# Designing a minibinder for an archaeal HEPN domain protein

A tyrosine sits at the end of a helix in this archaeal HEPN domain-containing protein, offering a binder both a broad ring and a hydroxyl group. Around it lie hydrophobic side chains, charged residues and a stretch containing two prolines.

Target sequence: MRTDEMARTYNDQAEARLDAAKSALEGGNHPFTIRLAQECVELSLKGALRLVGVEYPREHDVSAILSAVKERFPESFSNHLDKMGEISRDLARKRGPSMYGDEEEGVPPSELFQRTDAEKALSDAKYVHEKVGKVLQGFKREREG

Starting minibinder, 85 residues: MSAEEALRRIAENLSLIRALREAARQGADVSFDDDDFDRHERIFRKQQALIASGLASEAEINRQMEYSATIQSALAFLYKKYVLN

This is the structural model for those sequences.
């Protein structure tokens, strides 16, 4: 499978997660919305790494690797890396608690995360997914042109 | 909620985990890997043991169901999406 085909596969999977996150938000499952938003961001950013042929460890947050190879991307994408990195780190921290709460303190996920947290997570995931989608289109045009 | 009803719901969630593992083996993108499913199952089996002991109050049972409510909602959502469709 070519690297651009791999990147598109990840981006399609990320879009499915984004759609599922919207449904979870509308259904009032705010912690699950955050889990799905994290997956959207993770898949989007891993797709960007696949596009430029970079291997990454099995981690939920690949922002450090993206920063290290930022020169492989056009400026229109790399200008957003600081913000996308903040989003990725933040959602990775929330991934576990969104499903399991604070097990040691006995706090369920619904007490840690409210609708506003889920809305922010969804908005952040939309932003990252859009930026990666644009860089995928740009690479396609350059290869064809 | 009664212990009997809680145990029935926990058994139902364990059944959903089995169905989703099978869907994943057949190529469905169910969002959970084996480590996720193992952790979900461990939580439900721990709850099952506690509630089946007969020593948990109704308030304790309700708190247990609340701790796993996100997992239950996620399993139901994914089951509807990938097994029923």

Each mutant was made from the best design so far. All structures and binding effects described here were computed, not observed in an experiment.

## 1. Ile43Ala + Tyr67Lys

With Ile43Ala + Tyr67Lys applied, predicted binding was greatly reduced. In the starting binder, Ile43 in helix 2 lay against target Tyr100, and Tyr67 in helix 3 against target Pro108. The mutant could not be placed reliably and was dropped. Lost hydrophobic packing may be the cause, but neither substitution could be singled out.

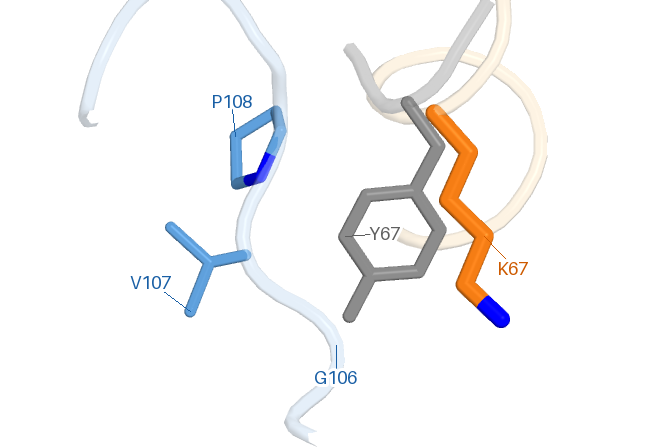
Tyr67Lys beside target Gly106, Val107 and Pro108, with the old side chain gray, the new one orange and target residues blue. The close-ups each come from a single predicted structure, whose polar contacts are dashed; the text counts only contacts that most of the models share.

## 2. Asp36Ala

The Asp36Ala mutant, also built from the starting design, was predicted to be a far weaker binder. Asp36 in helix 2 had formed a salt bridge with target Arg35, and with alanine no dependable complex emerged. An acid probably suits the target's arginines here, and the aspartate stayed.

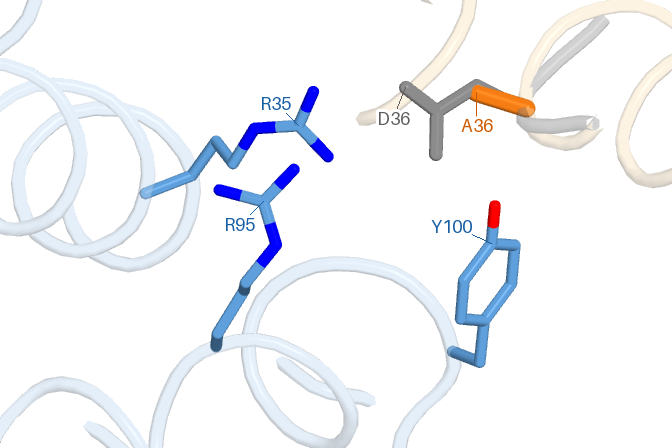
Asp36Ala overlaid on the earlier pose, with target Arg35, Arg95 and Tyr100.

## 3. Phe32Leu + Ala74Gly

The Phe32Leu + Ala74Gly mutant was expected to bind about as well as the starting design. The binder's loop residue Phe32 had rested on target Arg35 and Met99, which leucine only grazed. In helix 3, Gly74 kept little of alanine's contact with the target's own Phe32, while binder Ile71 gained contact with target Pro109. The weakened contacts apparently counted for little or were offset. The pair was not kept.

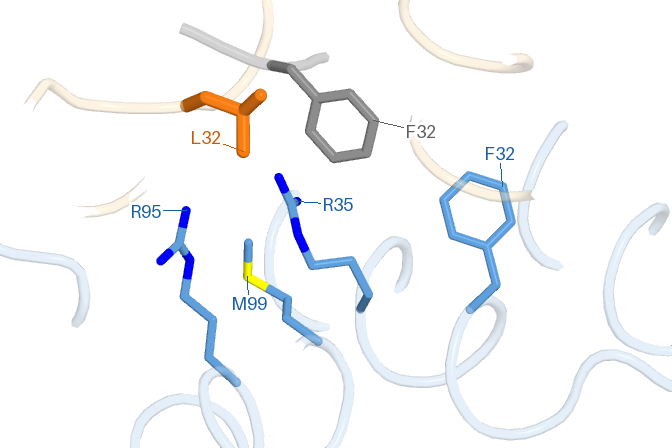
Binder Phe32Leu near target Phe32, Arg35, Arg95 and Met99.

## 4. Ser31Asp + Arg39Trp

Modeling suggested that, upon Ser31Asp + Arg39Trp, the binder lost much of its affinity. Its loop residue Ser31 had hydrogen-bonded to target Arg35 and Glu39, while Arg39 in helix 2 lay along target Tyr100 and paired with Glu103. The discarded mutant had no convincing binding mode, perhaps because it brought two acids together, removed a salt bridge, or both.

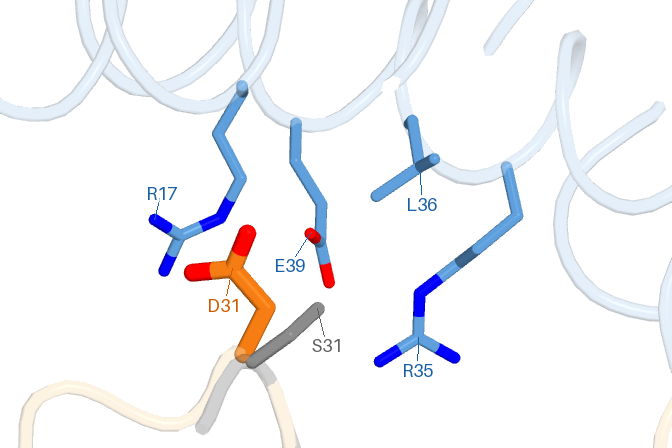
Ser31Asp overlaid on the earlier pose, with target Arg35 and Glu39.

## 5. Ala74Met

With the starting design as the baseline, Ala74Met raised predicted affinity. Alanine had touched only target Phe32, whereas methionine also reached Arg35 and Leu36, suggesting that its long, flexible chain filled unused space. Binder Thr70 gained a hydrogen bond to the backbone of target Ser98, although binder Asp29 and Asp36 lost their salt bridges to target Arg17 and Arg35. This became the best design so far.

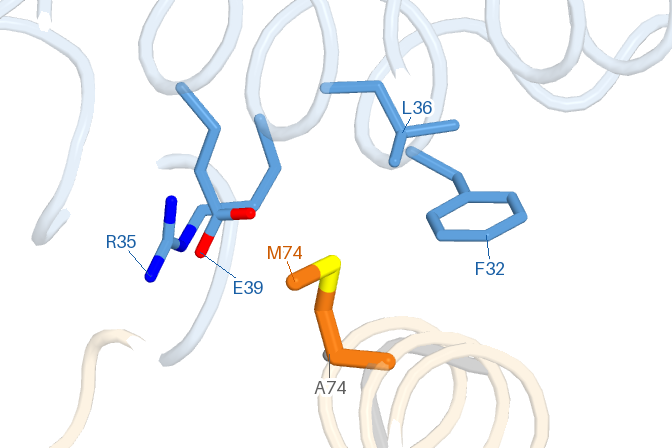
Ala74Met among target Phe32, Arg35 and Leu36, with the old binder overlaid on the new pose.

## 6. Asp29Thr + Arg63Gln

Here Asp29Thr + Arg63Gln sharply lowered predicted binding, leaving no trustworthy complex. The binder's loop residue Asp29 had only brushed target Tyr10, Gln13, Arg17 and Leu43, and Arg63 in helix 3 had no consistent partner. These contacts did not explain the loss. Both original residues stayed.

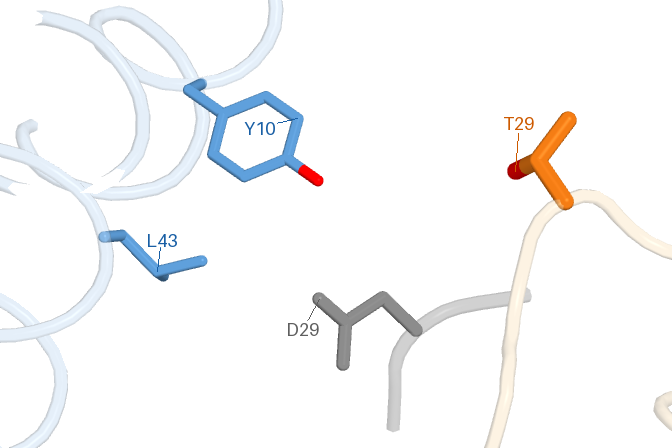
Asp29Thr overlaid on the earlier pose, with target Tyr10 and Leu43.

## 7. Thr70Tyr + Met74Trp

With Thr70Tyr + Met74Trp applied, computed binding fell steeply. In helix 3, Thr70 had fitted against target Arg35, Ser98 and Met99, one turn from binder Met74. Two bulky rings may have overcrowded this area, though the mutant gave no reliable structure to check. It was set aside.

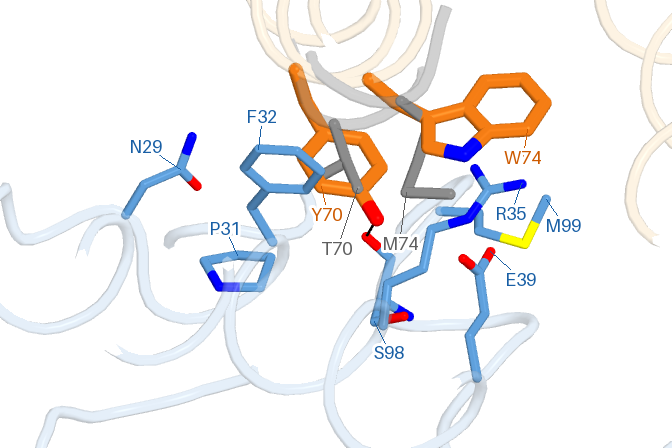
Thr70Tyr + Met74Trp near target Pro31, Phe32, Arg35, Ser98 and Met99.

## 8. Phe32Tyr + Phe77Leu

The Phe32Tyr + Phe77Leu mutant was built from the best design so far and modeled as the weaker binder. Binder position 32 stayed marginal with either ring. In helix 3, Phe77 had covered target Arg17, Ala20 and Leu36, but leucine reached only Arg17. That smaller footprint plausibly explains the loss, and the pair was dropped.

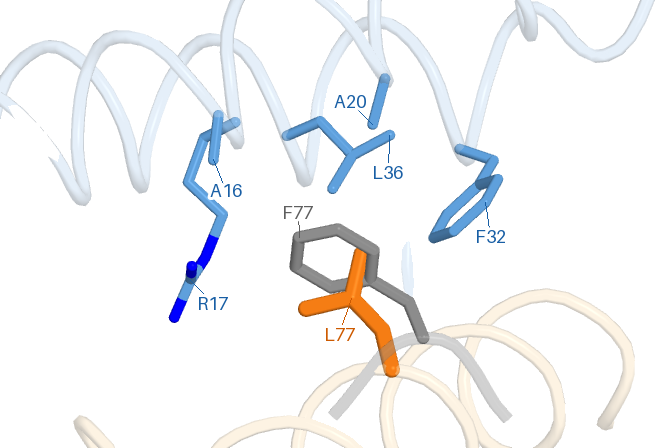
Phe77Leu facing target Arg17, Ala20 and Leu36.

## 9. Arg39Asp + Phe77Asn

The Arg39Asp + Phe77Asn mutant was expected to bind far less avidly than the best design so far. It replaced the positive partner of target Glu103 with an acid, and the ring over target Ala20 and Leu36 with a small amide. Either mismatch could explain why no credible complex formed. Neither substitution was retained.

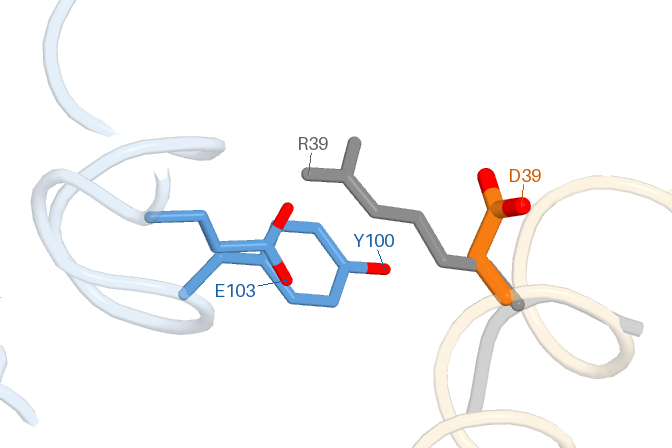
Arg39Asp overlaid on the earlier pose, with target Tyr100 and Glu103.

## 10. Arg39Lys + Leu78Gln

Modeling suggested that, upon Arg39Lys + Leu78Gln, the binder gained affinity. Lysine preserved arginine's contacts with target Tyr100 and Glu103. In helix 3, Leu78 had skimmed target Arg17 and Glu39, while glutamine found no lasting partner. Binder Phe32 and Met74 both settled onto target Met99, so the benefit may have been indirect. Both substitutions were carried forward.

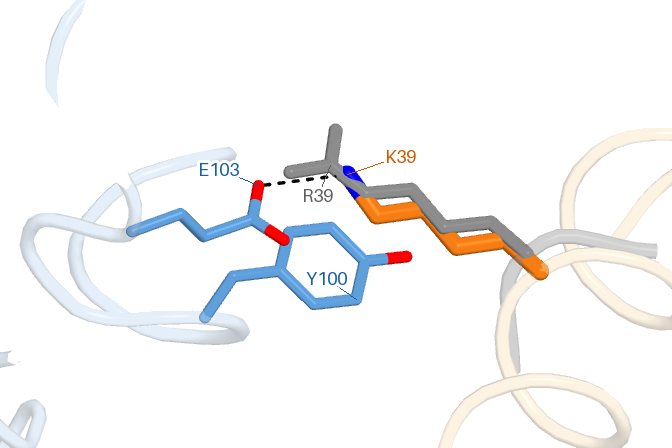
Arg39Lys beside target Tyr100 and Glu103.

## 11. Ile43Val + Tyr82Phe

Against this new baseline, Ile43Val + Tyr82Phe lowered predicted affinity. The shorter valine still met target Tyr100, but position 82 in helix 3 lost its faint contact with target Arg17. Binder Phe32 and Met74 also came away from target Met99. Together, the two trims may have loosened the fit, and they were not kept.

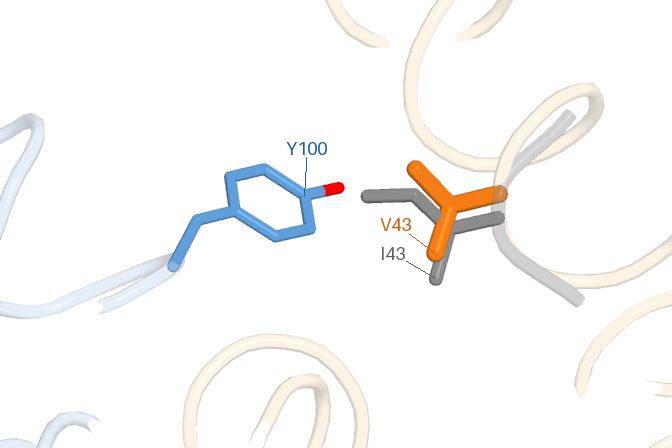
Ile43Val next to target Tyr100.

## 12. Tyr67Phe + Lys81Leu

Here Tyr67Phe + Lys81Leu raised predicted binding. Phenylalanine kept tyrosine's contacts with target Val107 and Pro108 and added Gly106. In helix 3, Lys81 had held a positive charge against target Arg17, which the neutral leucine hardly touched. Relief of repulsion may have helped, though the two effects were not separated. Both joined the best design so far.

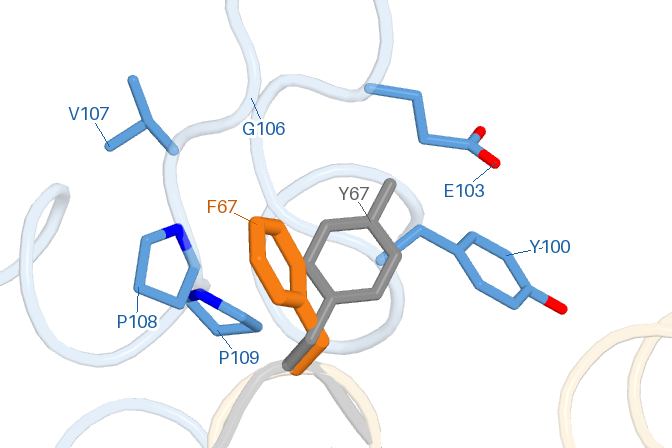
Tyr67Phe alongside target Gly106, Val107 and Pro108.

## 13. Phe67Asn

With Phe67Asn applied, predicted binding was roughly maintained. Asparagine made only glancing contact with target Gly106, Val107 and Pro108, while binder Met74 and Phe77 picked up target Met99 and Phe32, respectively. A ring at this position therefore seemed dispensable, although phenylalanine stayed.

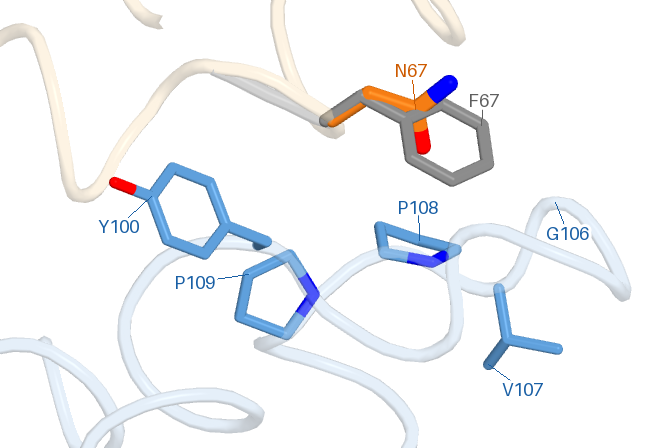
Phe67Asn near target Tyr100, Gly106, Val107 and Pro108.

## 14. Lys39Arg + Leu81Val

The Lys39Arg + Leu81Val mutant, built from the best design so far, was predicted to be neither stronger nor weaker. Arginine engaged target Tyr100 and Glu103 as lysine had, and valine gave up only a light touch on target Arg17. Either positive residue appeared to serve at binder position 39. The pair was not adopted.

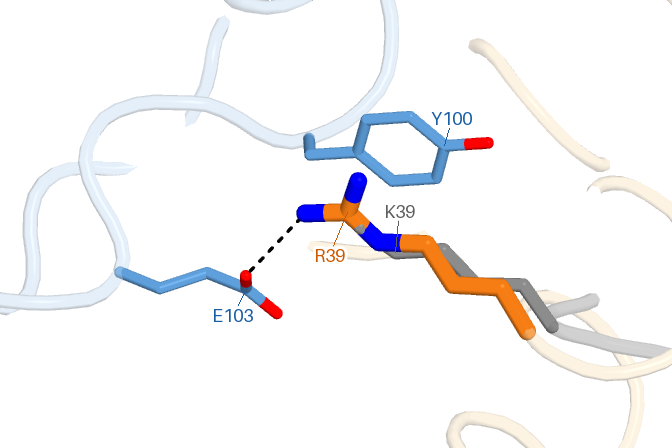
Lys39Arg beside target Tyr100 and Glu103.

## 15. His40Met + Met74Ala

The His40Met + Met74Ala mutant was expected to bind less avidly than the best design so far. In helix 2, Met40 still leaned on target Tyr100 but lacked histidine's hydrogen bond to it. Ala74 touched target Met99 in place of Phe32, Arg35 and Leu36. Undoing Ala74Met probably contributed, while the cost of losing histidine remained uncertain. The mutant was discarded.

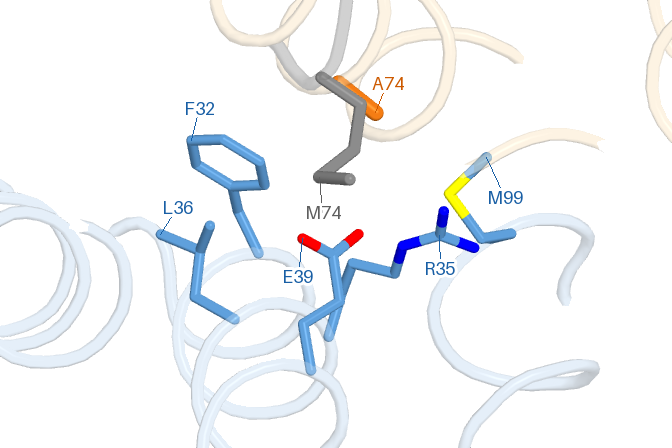
Met74Ala among target Phe32, Arg35, Leu36 and Met99.

## 16. Thr70Ser + Leu81Glu

Modeling suggested that, upon Thr70Ser + Leu81Glu, the binder lost affinity. Serine kept the hydrogen bond to target Ser98 and the contact with Met99, but no longer packed against Ser98. Binder Glu81 gained a salt bridge with target Arg17, while binder Asp36 lost one with target Arg95. The losses apparently outweighed the new pairing, and the mutant was dropped.

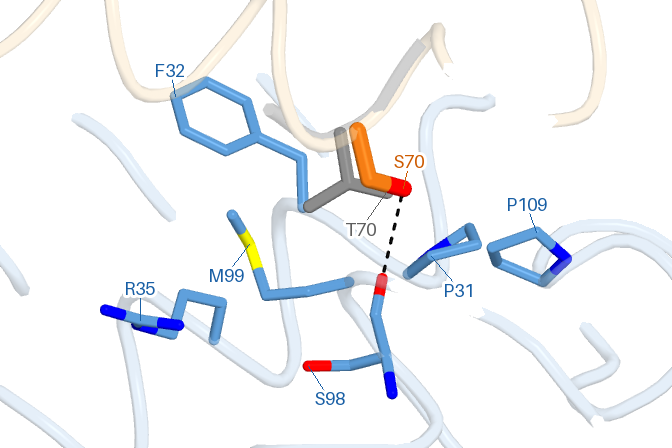
Thr70Ser near target Arg35, Ser98 and Met99.

## What this target wants from a binder

The best design overall was mutant 12, carrying Arg39Lys + Tyr67Phe + Ala74Met + Leu78Gln + Lys81Leu. It was predicted to bind far better than the start, with a confidently modeled interface.

Final sequence: MSAEEALRRIAENLSLIRALREAARQGADVSFDDDDFDKHERIFRKQQALIASGLASEAEINRQMEFSATIQSMLAFQYKLYVLN

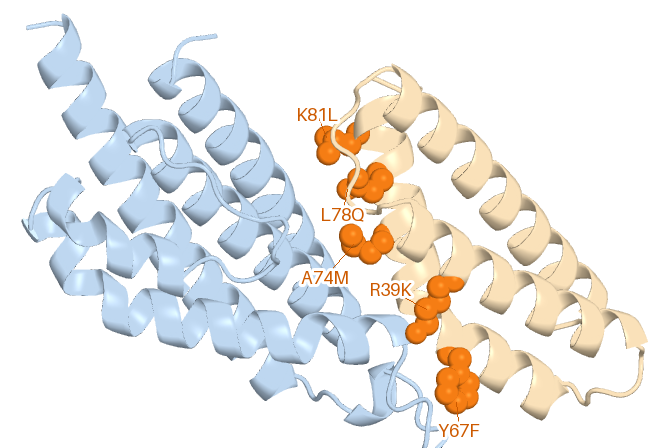
The final complex, with the target pale blue, the binder pale orange and the substituted side chains as orange spheres.

On binder helix 2, the predictions favored surrounding target Tyr100 with His40, Ile43 and a lysine or arginine at position 39 that also pairs with target Glu103. They also favored keeping Asp36 near the target's arginines.

On helix 3, they favored threonine at 70 against target Ser98 and Met99, methionine at 74 against target Phe32, Arg35 and Leu36, and phenylalanine at 77 over target Arg17, Ala20 and Leu36. Methionine was the only gain isolated by a single substitution. Binder position 67 accepted phenylalanine or asparagine, and a neutral residue suited position 81.

The predictions argued against removing binder Asp36. Less directly, since the evidence came from paired substitutions, they disfavored large rings at 70 and 74, smaller residues at 43 and 77, an acid at 31, losing the positive charge at 39, and neutralizing Asp29 and Arg63 together.